The starting design was a 118-residue nanobody modelled against a lipocalin-like protein from Maribacter, with its CDR2 running alongside a target strand and reaching toward a neighboring helix. The structures and binding effects described here may be plausible, but all were computed and none measured.

Target sequence: MKKLSLTIIAIGVLFSSCSKDAISDKLDELTGKDALVGKWELVEFNVDEEAAGTYLNLAEDALEKLIEEDCAIVTFEFKEDATLVTENAIDYLEFNAGPTGLIVDCPSEKDIETTMYTYVDGVLKFKDKNGEEISAKASIEADVMTVDAEGLDLPNFNTKGELIFNRK

Starting nanobody: DVQLVESGGGLVQPGGSLRLSCVASGFTFDDFAIGWVRQAPGKGLEWVSEIPGRGFKFYADSVKGRFAISRDNAKNTLYLQMNRLKPEDTAVYYCARGEFNPGDFDYAGQGTQVTVSS

Structure prediction before any mutation:
């Protein structure tokens, strides 16, 4: 059961003179999953370049350009029934040397996986396509989700730092 | 002992296709970048393509849109699908293990000959 009830306080069924503590107690059944539910798209990566190695460093400018052009490289959709649909285009990114640096087109192919997730105390857990558990800290503020990059273990992004997702 | 064994070369006409394989042993395949370099007759080594342990794929401009690199980590095998082959692709193709920098290889196999000729 998710914690939606703090917003219910604003519905006007109760007078605004009710104390925050009393209203919060009535709404204690809400879970942290309310903020997580929805579709999220990778829009920024802020990882330790020394730990990331030269492959990500070489690709960085081309990747940032793809993201600026609204290429959906990684998306997460968290559903109310605790299913997670991931769409991951990383294995289909092909970088070619061009006159001014590396060039990459937005792939039309992607890997789509459906799994179950939990989100407890700010920790997102789910299984990857090989059945291995992924565990990553994830914080949500409004329409921005910040995920620990090392814990999320996305190929080529699995080092110290953060991955930033926007709600779509 | 690190070993890289290439196969799949041969004689093919221009416009044809070949698929090269490289079977690796003696190291944890998943932990290393691996790629293809080639040497045309009388020329130096030319980097062709490289794939890190997971994710991104990198290609030289000369093979853009014609070659596709892939790896099967469960079989310790690297592949190169070569399409629309040109006479300029004639070379010995070497499978090579990379370290941290693209194009910086520490081991290579014995190579497999690819000849594109009418």
């Amino acid at each position: 059961m998710k914690k939606l009830s703090l917003t219910i306080i604003a519905i006007g069924v109760l007078f605004s003179s009710c104390s925050k503590d009393a209203i919060s107690d009535k709404l204690d059944e809400l879970t942290g999953k309310d903020a997580l539910v929805g579709k999220w798209e990778l829009v920024e990566f802020n990882v330790d370049e020394e730990a990331a190695g030269t492959y990500l460093n070489l690709a960085e400018d081309a990747l940032e350009k793809l993201i600026e052009e609204d290429c959906a490289i990684v998306t997460f959709e968290f559903k109310e029934d605790a299913t997670l649909v991931t769409e991951n285009a990383i294995d289909y990114l092909e970088f070619n040397a061009g006159p001014t640096g590396l060039i990459v087109d937005c792939p039309s192919e992607k890997d789509i996986e459906t799994t179950m997730y939990t989100y407890v105390d700010g920790v997102l857990k789910f299984k990857d396509k090989n059945g291995e558990e992924i565990s990553a800290k994830a914080s949500i503020e409004a329409d921005v989700m910040t995920v620990d990059a090392e814990g999320l273990d996305l190929p080529n992004f699995n080092t110290k730092g953060e991955l930033i997702f926007n709600r779509k | 002992d690190v070993q890289l064994v290439e196969s799949g070369g041969g004689l093919v006409q221009p416009g044809g296709s070949l698929r090269l394989s490289c079977v690796a042993s003696g190291f944890t395949f998943d932990d290393f970048a691996i790629g293809w370099v080639r040497q045309a007759p009388g020329k130096g080594l030319e980097w062709v393509s490289e794939i890190p342990g997971r994710g991104f794929k990198f290609y030289a401009d000369s093979v853009k849109g014609r070659f596709a690199i892939s790896r099967d980590n469960a079989k310790n095998t690297l592949y190169l699908q070569m399409n629309r082959l040109k006479p300029e692709d004639t070379a010995v193709y070497y499978c090579a293990r990379g370290e941290f920098n693209p194009g910086d290889f520490d081991y290579a196999g014995q190579g497999t000959q690819v000849t594109v000729s009418s």

Residues are numbered sequentially along each chain, without an antibody scheme. The binder's K57 and Y59 paired their backbones with target L93, F95 and A97, while its F56 and F58 lay against a largely hydrophobic surface between strand and helix. Target Y55, on that helix, was surrounded by binder A33, E50, P52, F58 and P102, with E50 supplying a hydrogen bond. From CDR3, F100 and N101 hydrogen-bonded to target T54. Every swap was made in the binder, and each round was built on and compared with the best design so far.

Round 1 tried R54→L, replacing a CDR2 arginine that rested on target P155. The calculation disfavored it. The leucine reached target L56, L154 and P155, and CDR3 picked up contacts with target T54 and N156. However, binder F56 lost touch with target L56 and L63 and gave up its backbone hydrogen bond to N156. The new packing probably did not repay the poorer seating of that phenylalanine.

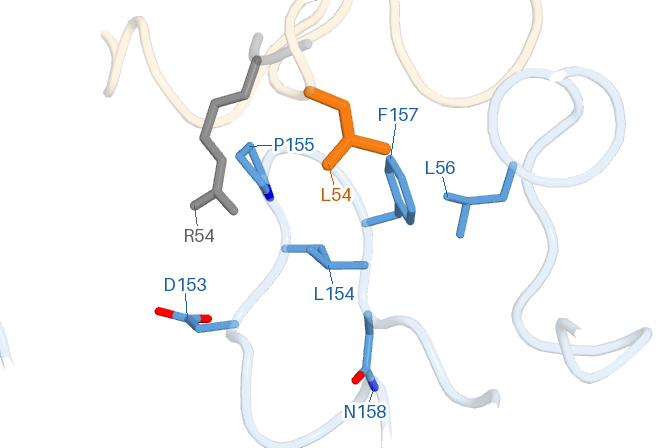
R54→L beside target L56, D153, L154 and P155, with the old side chain in gray, the new one in orange and target residues in blue. The close-ups each come from a single predicted structure, whose polar contacts are dashed; some don't hold up in repeat predictions, and the text doesn't count them.

In round 2, F58→I exchanged a ring that lay against target Y55, F95 and L102. This was strongly disfavored. The variant could not be placed reliably on the target, so its contacts are unknown. Isoleucine is hydrophobic too, but it is shorter and branches near the backbone, and presumably could not span the gap between helix and strand.

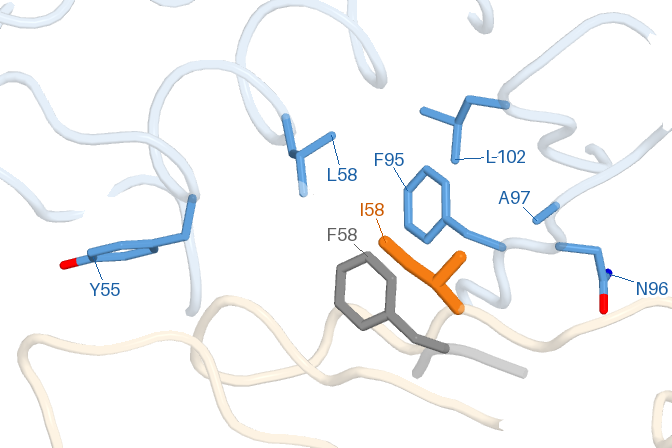
F58→I among target Y55, L58, F95 and L102.

Round 3 made P102→L in CDR3, where the proline touched target Y55 and L58. The swap was disfavored. Leucine kept only the L58 contact. Despite some gains elsewhere, binder E50 stopped packing against target Y55, and binder F56 again lost target L56 and L63. The rigid proline may have helped hold the nanobody snugly against the helix.

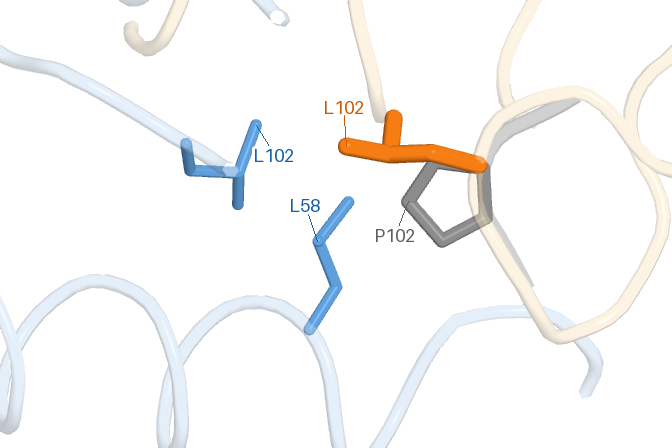
P102→L near target L58 and L102, with the old binder laid onto the new pose.

P52→Y, in round 4, altered another proline in contact with target Y55. The calculation disfavored it by a wide margin and gave no dependable binding pose. A plausible reading is that the space beside the target's tyrosine could not hold another large ring, though losing proline's restraint on CDR2 may also have mattered.

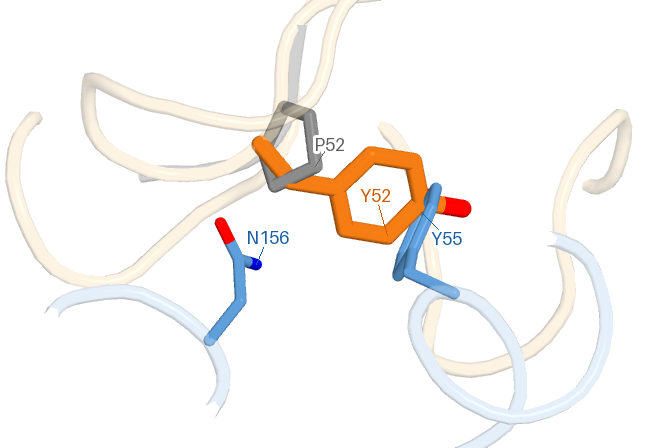
P52→Y near target Y55 and N156, with the variant laid onto the earlier design's pose.

Round 5 tested G53→P, at a CDR2 glycine with no consistent hold on the target. It was favored, and this variant became the best design so far. The proline made no lasting contact either, and the hydrogen bonds from binder F100 and N101 to target T54 disappeared, so the contacts do not explain the gain. Proline may have stiffened the loop in a shape suited to the site.

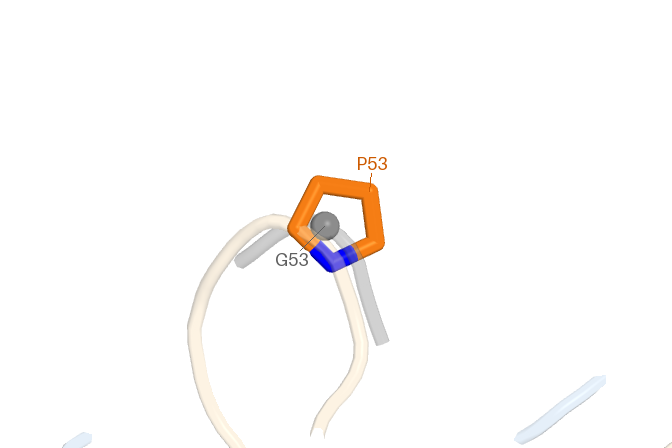
G53→P, with no target residue close enough to be drawn.

Round 6 combined A33→N with F56→Y. The alanine had touched target Y55, and the phenylalanine had nestled among target L56, A59, L63, I90, L93, F95, N156 and F157. The pair was disfavored. The asparagine added a hydrogen bond to target Y55 and the new tyrosine bonded to the backbone of target L56, but the ring no longer packed against L56, L63, I90 or F157. A hydroxyl may sit poorly in so greasy a pocket, although neither swap was tested alone.

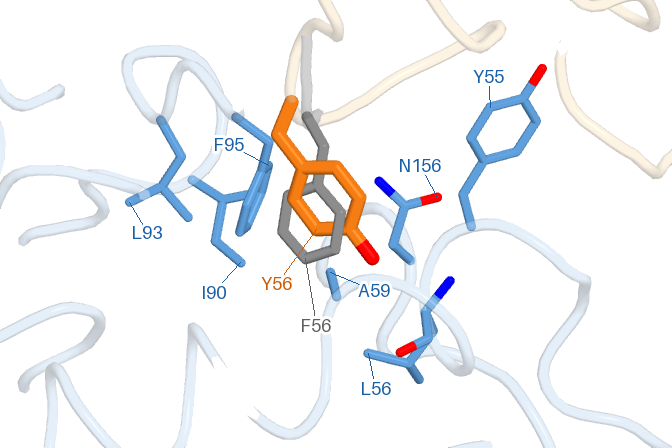
F56→Y among target Y55, L56, A59, I90, L93, F95 and N156.

Round 7 introduced G55→L at a glycine whose backbone, in the best design so far, hydrogen-bonded to target D91. The calculation disfavored the change. Leucine only grazed target D91 and N156, while binder R54 lost a salt bridge it had been making with target D153, and binder F56 lost its backbone bond to N156. Glycine permits backbone angles that other residues resist, and this turn may have needed them.

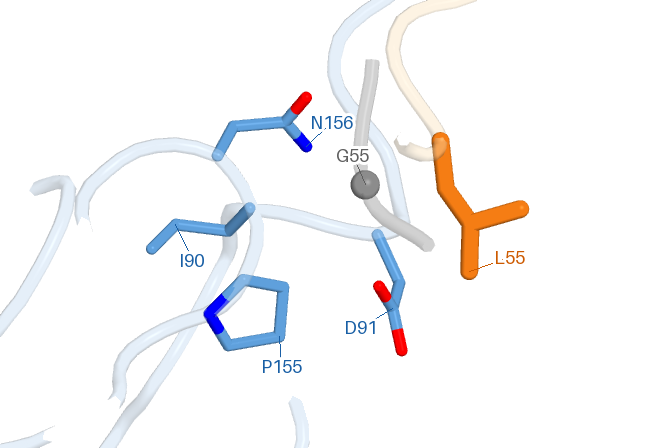
G55→L beside target I90, D91, P155 and N156.

In round 8, P52→I was paired with G55→L, changing both the proline against target Y55 and the glycine bonded to target D91. Together they were heavily disfavored, and no trustworthy pose emerged. Since G55→L alone had cost less, the isoleucine likely added to the damage, perhaps by crowding the target's tyrosine or reshaping the loop.

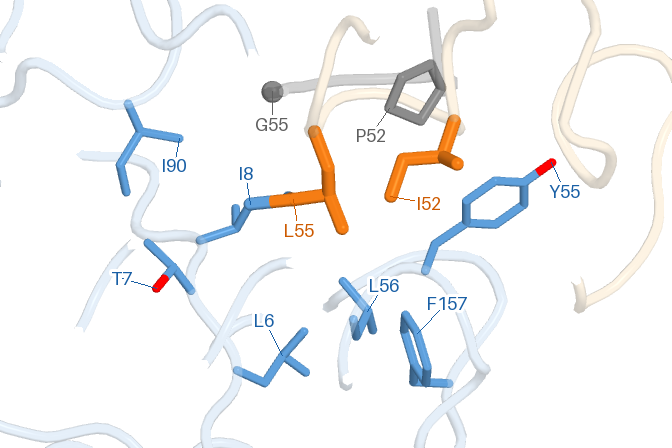
G55→L and P52→I, with target residues including Y55, L56, I90 and F157.

Round 9 tried G55→Y at the same glycine next to target D91. This was disfavored. The new ring did pack against target D91 and P155, but the glycine's hydrogen bond was gone, as was the backbone bond from binder F56 to target N156. As with leucine, the geometry of the turn seemed to matter more than added surface.

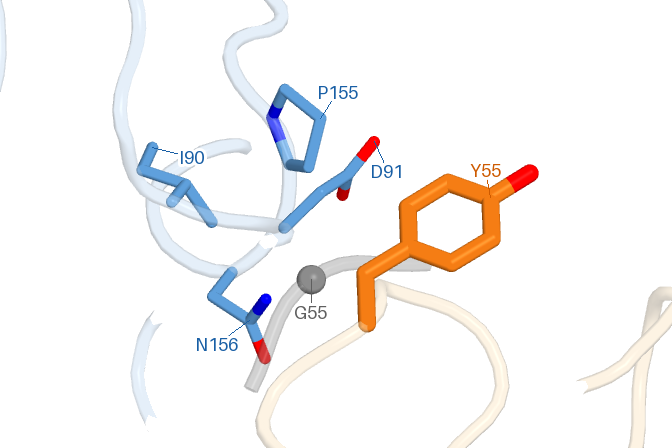
G55→Y beside target I90, D91, P155 and N156.

Round 10 brought together P52→A, at the proline touching target Y55, and F56→K, at the ring enclosed by target I90, L93, F95, F157 and their neighbors. The calculation strongly disfavored the result and could not settle on a binding mode. Burying a charged lysine in that pocket would be expected to cost a great deal, but its share cannot be separated from the loss of the proline.

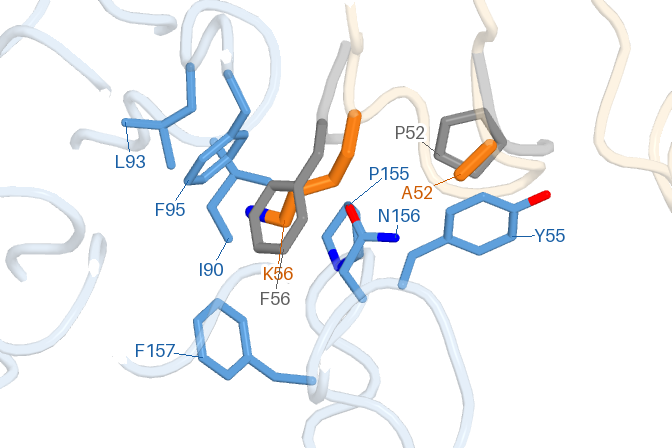
F56→K and P52→A near target Y55, I90, L93, F95 and F157, with the variant laid onto the earlier design's pose.

Round 11 made G103→F, at a CDR3 glycine that had no regular partner on the target. The calculation favored it, and it joined G53→P in the best design so far. The phenylalanine lay against target L58, with no contacts lost elsewhere. It probably extended the hydrophobic cover over the helix from a position that had room for a ring.

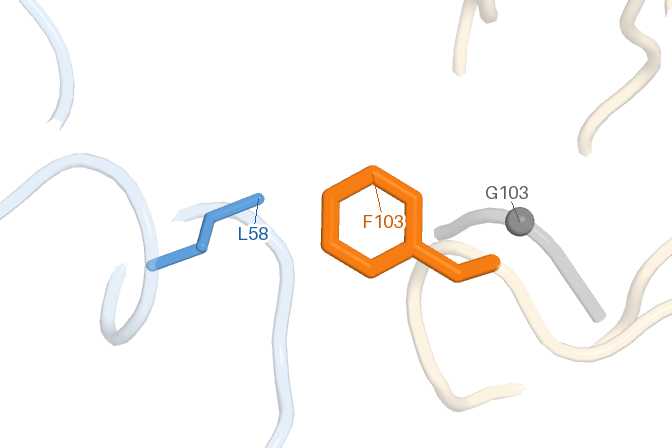
G103→F next to target L58.

In round 12, A33→W came with Y59→H. The alanine had sat against target Y55, while the binder's tyrosine leaned on target E94 and paired its backbone with F95 and A97. This combination was strongly disfavored. Histidine kept those contacts and added a hydrogen bond to E94. Tryptophan touched target Y55, but binder P52 no longer did, and binder F58 lost target L58 and A59. That pattern suggests the bulky tryptophan wedged the helix away, though the histidine may have contributed.

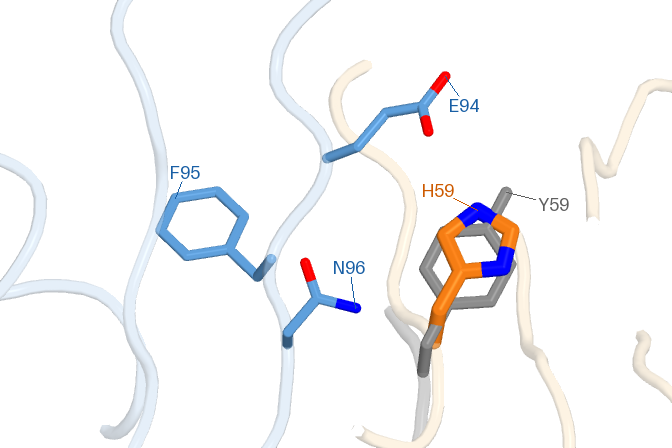
Y59→H alongside target E94, F95 and N96.

Round 13 joined G55→N, at the glycine bonded to target D91, with N101→R, at an asparagine that by then only brushed target G53 and Y55. The variant was disfavored by a large margin. The new asparagine bonded to and packed against D91, and the new arginine hardly reached target T54 and Y55. Meanwhile binder R54 lost its hold on target D153, P155 and N156. A disturbed CDR2 turn would fit the other replacements of this glycine, but the effect of N101→R was not isolated.

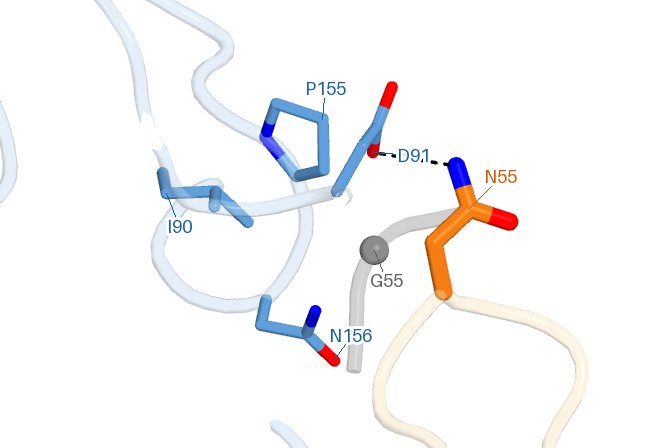
G55→N beside target I90, D91, P155 and N156.

Round 14 paired I34→M with F100→G. The isoleucine had no persistent target contact, and the phenylalanine only skimmed target G53, T54 and Y55. The pair was favored, and both swaps were carried forward. Neither new residue engaged the target consistently, leaving the gain unexplained by contacts. Methionine might have suited the nanobody's core, or glycine might have relieved CDR3 of an underused ring.

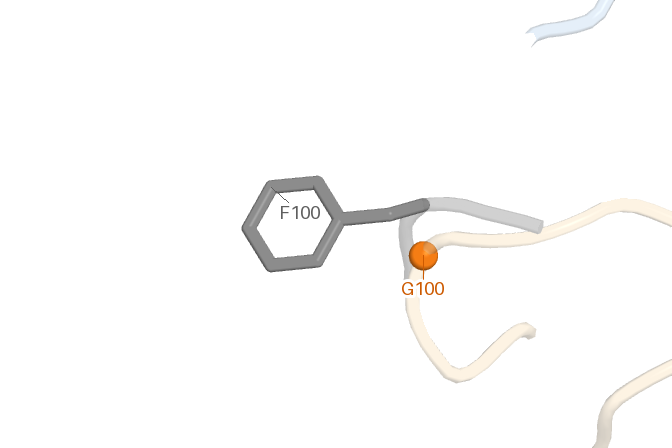
F100→G, with no target residue near enough to be shown.

Round 15 tested K57→A. The lysine had lain along target E94, hydrogen-bonded to the backbone of target D91, and paired its own backbone with target L93 and F95. The calculation strongly disfavored the swap and yielded no reliable pose. Alanine can in principle make the same backbone pairing, so the side chain probably mattered, through its reach and its positive charge beside an acidic stretch.

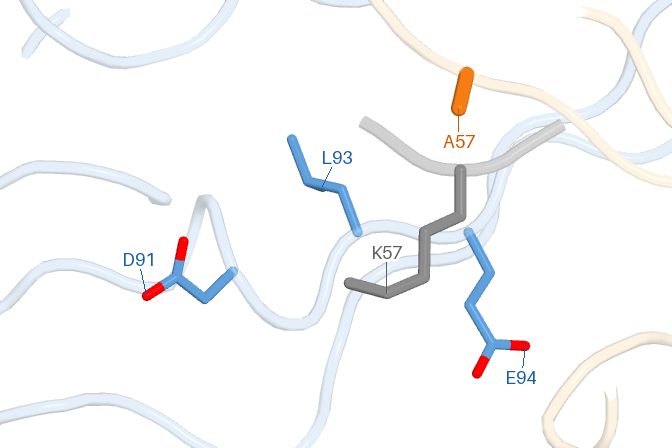
K57→A near target D91, L93 and E94.

The best design overall was the one from round 14, carrying I34→M, G53→P, F100→G and G103→F. The calculation strongly favored it over the start, and its interface was predicted with confidence.

Final nanobody: DVQLVESGGGLVQPGGSLRLSCVASGFTFDDFAMGWVRQAPGKGLEWVSEIPPRGFKFYADSVKGRFAISRDNAKNTLYLQMNRLKPEDTAVYYCARGEGNPFDFDYAGQGTQVTVSS

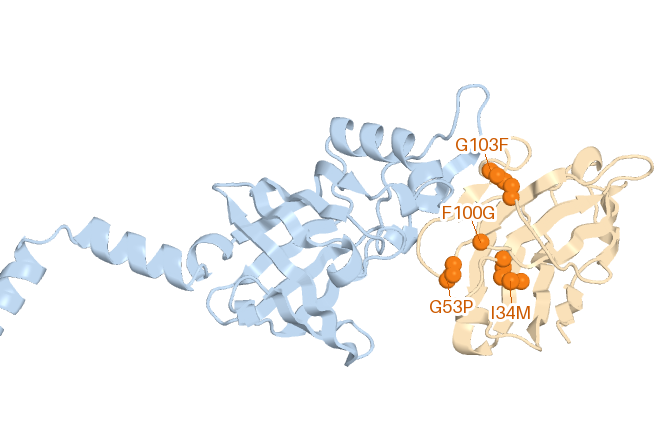
The whole final complex, with the target in pale blue, the binder in pale orange and the side chains that differ from the start as orange spheres.

Against this target, the predictions favored a binder whose CDR2 carried most of the interface. That meant phenylalanine at binder position 56 to fill the hydrophobic pocket, another at 58 to bridge helix and strand, and backbone pairing through K57 and Y59. Long, positive side chains at 54 and 57 suited the acidic rim formed by target D91, E94 and D153. Target Y55 was best accommodated by the binder's compact A33, P52 and P102, with a hydrogen bond from E50, and target L58 by an added ring at binder position 103.

The predictions also favored proline at binder position 53 and glycine at 55, probably for loop shape, and M34 with G100 as a pair. They argued against giving position 55 a side chain, enlarging 52 or 102, or shortening 54, 57 or 58. On the weaker evidence of paired swaps, they also argued against bulk at 33 and against a polar or charged group at 56.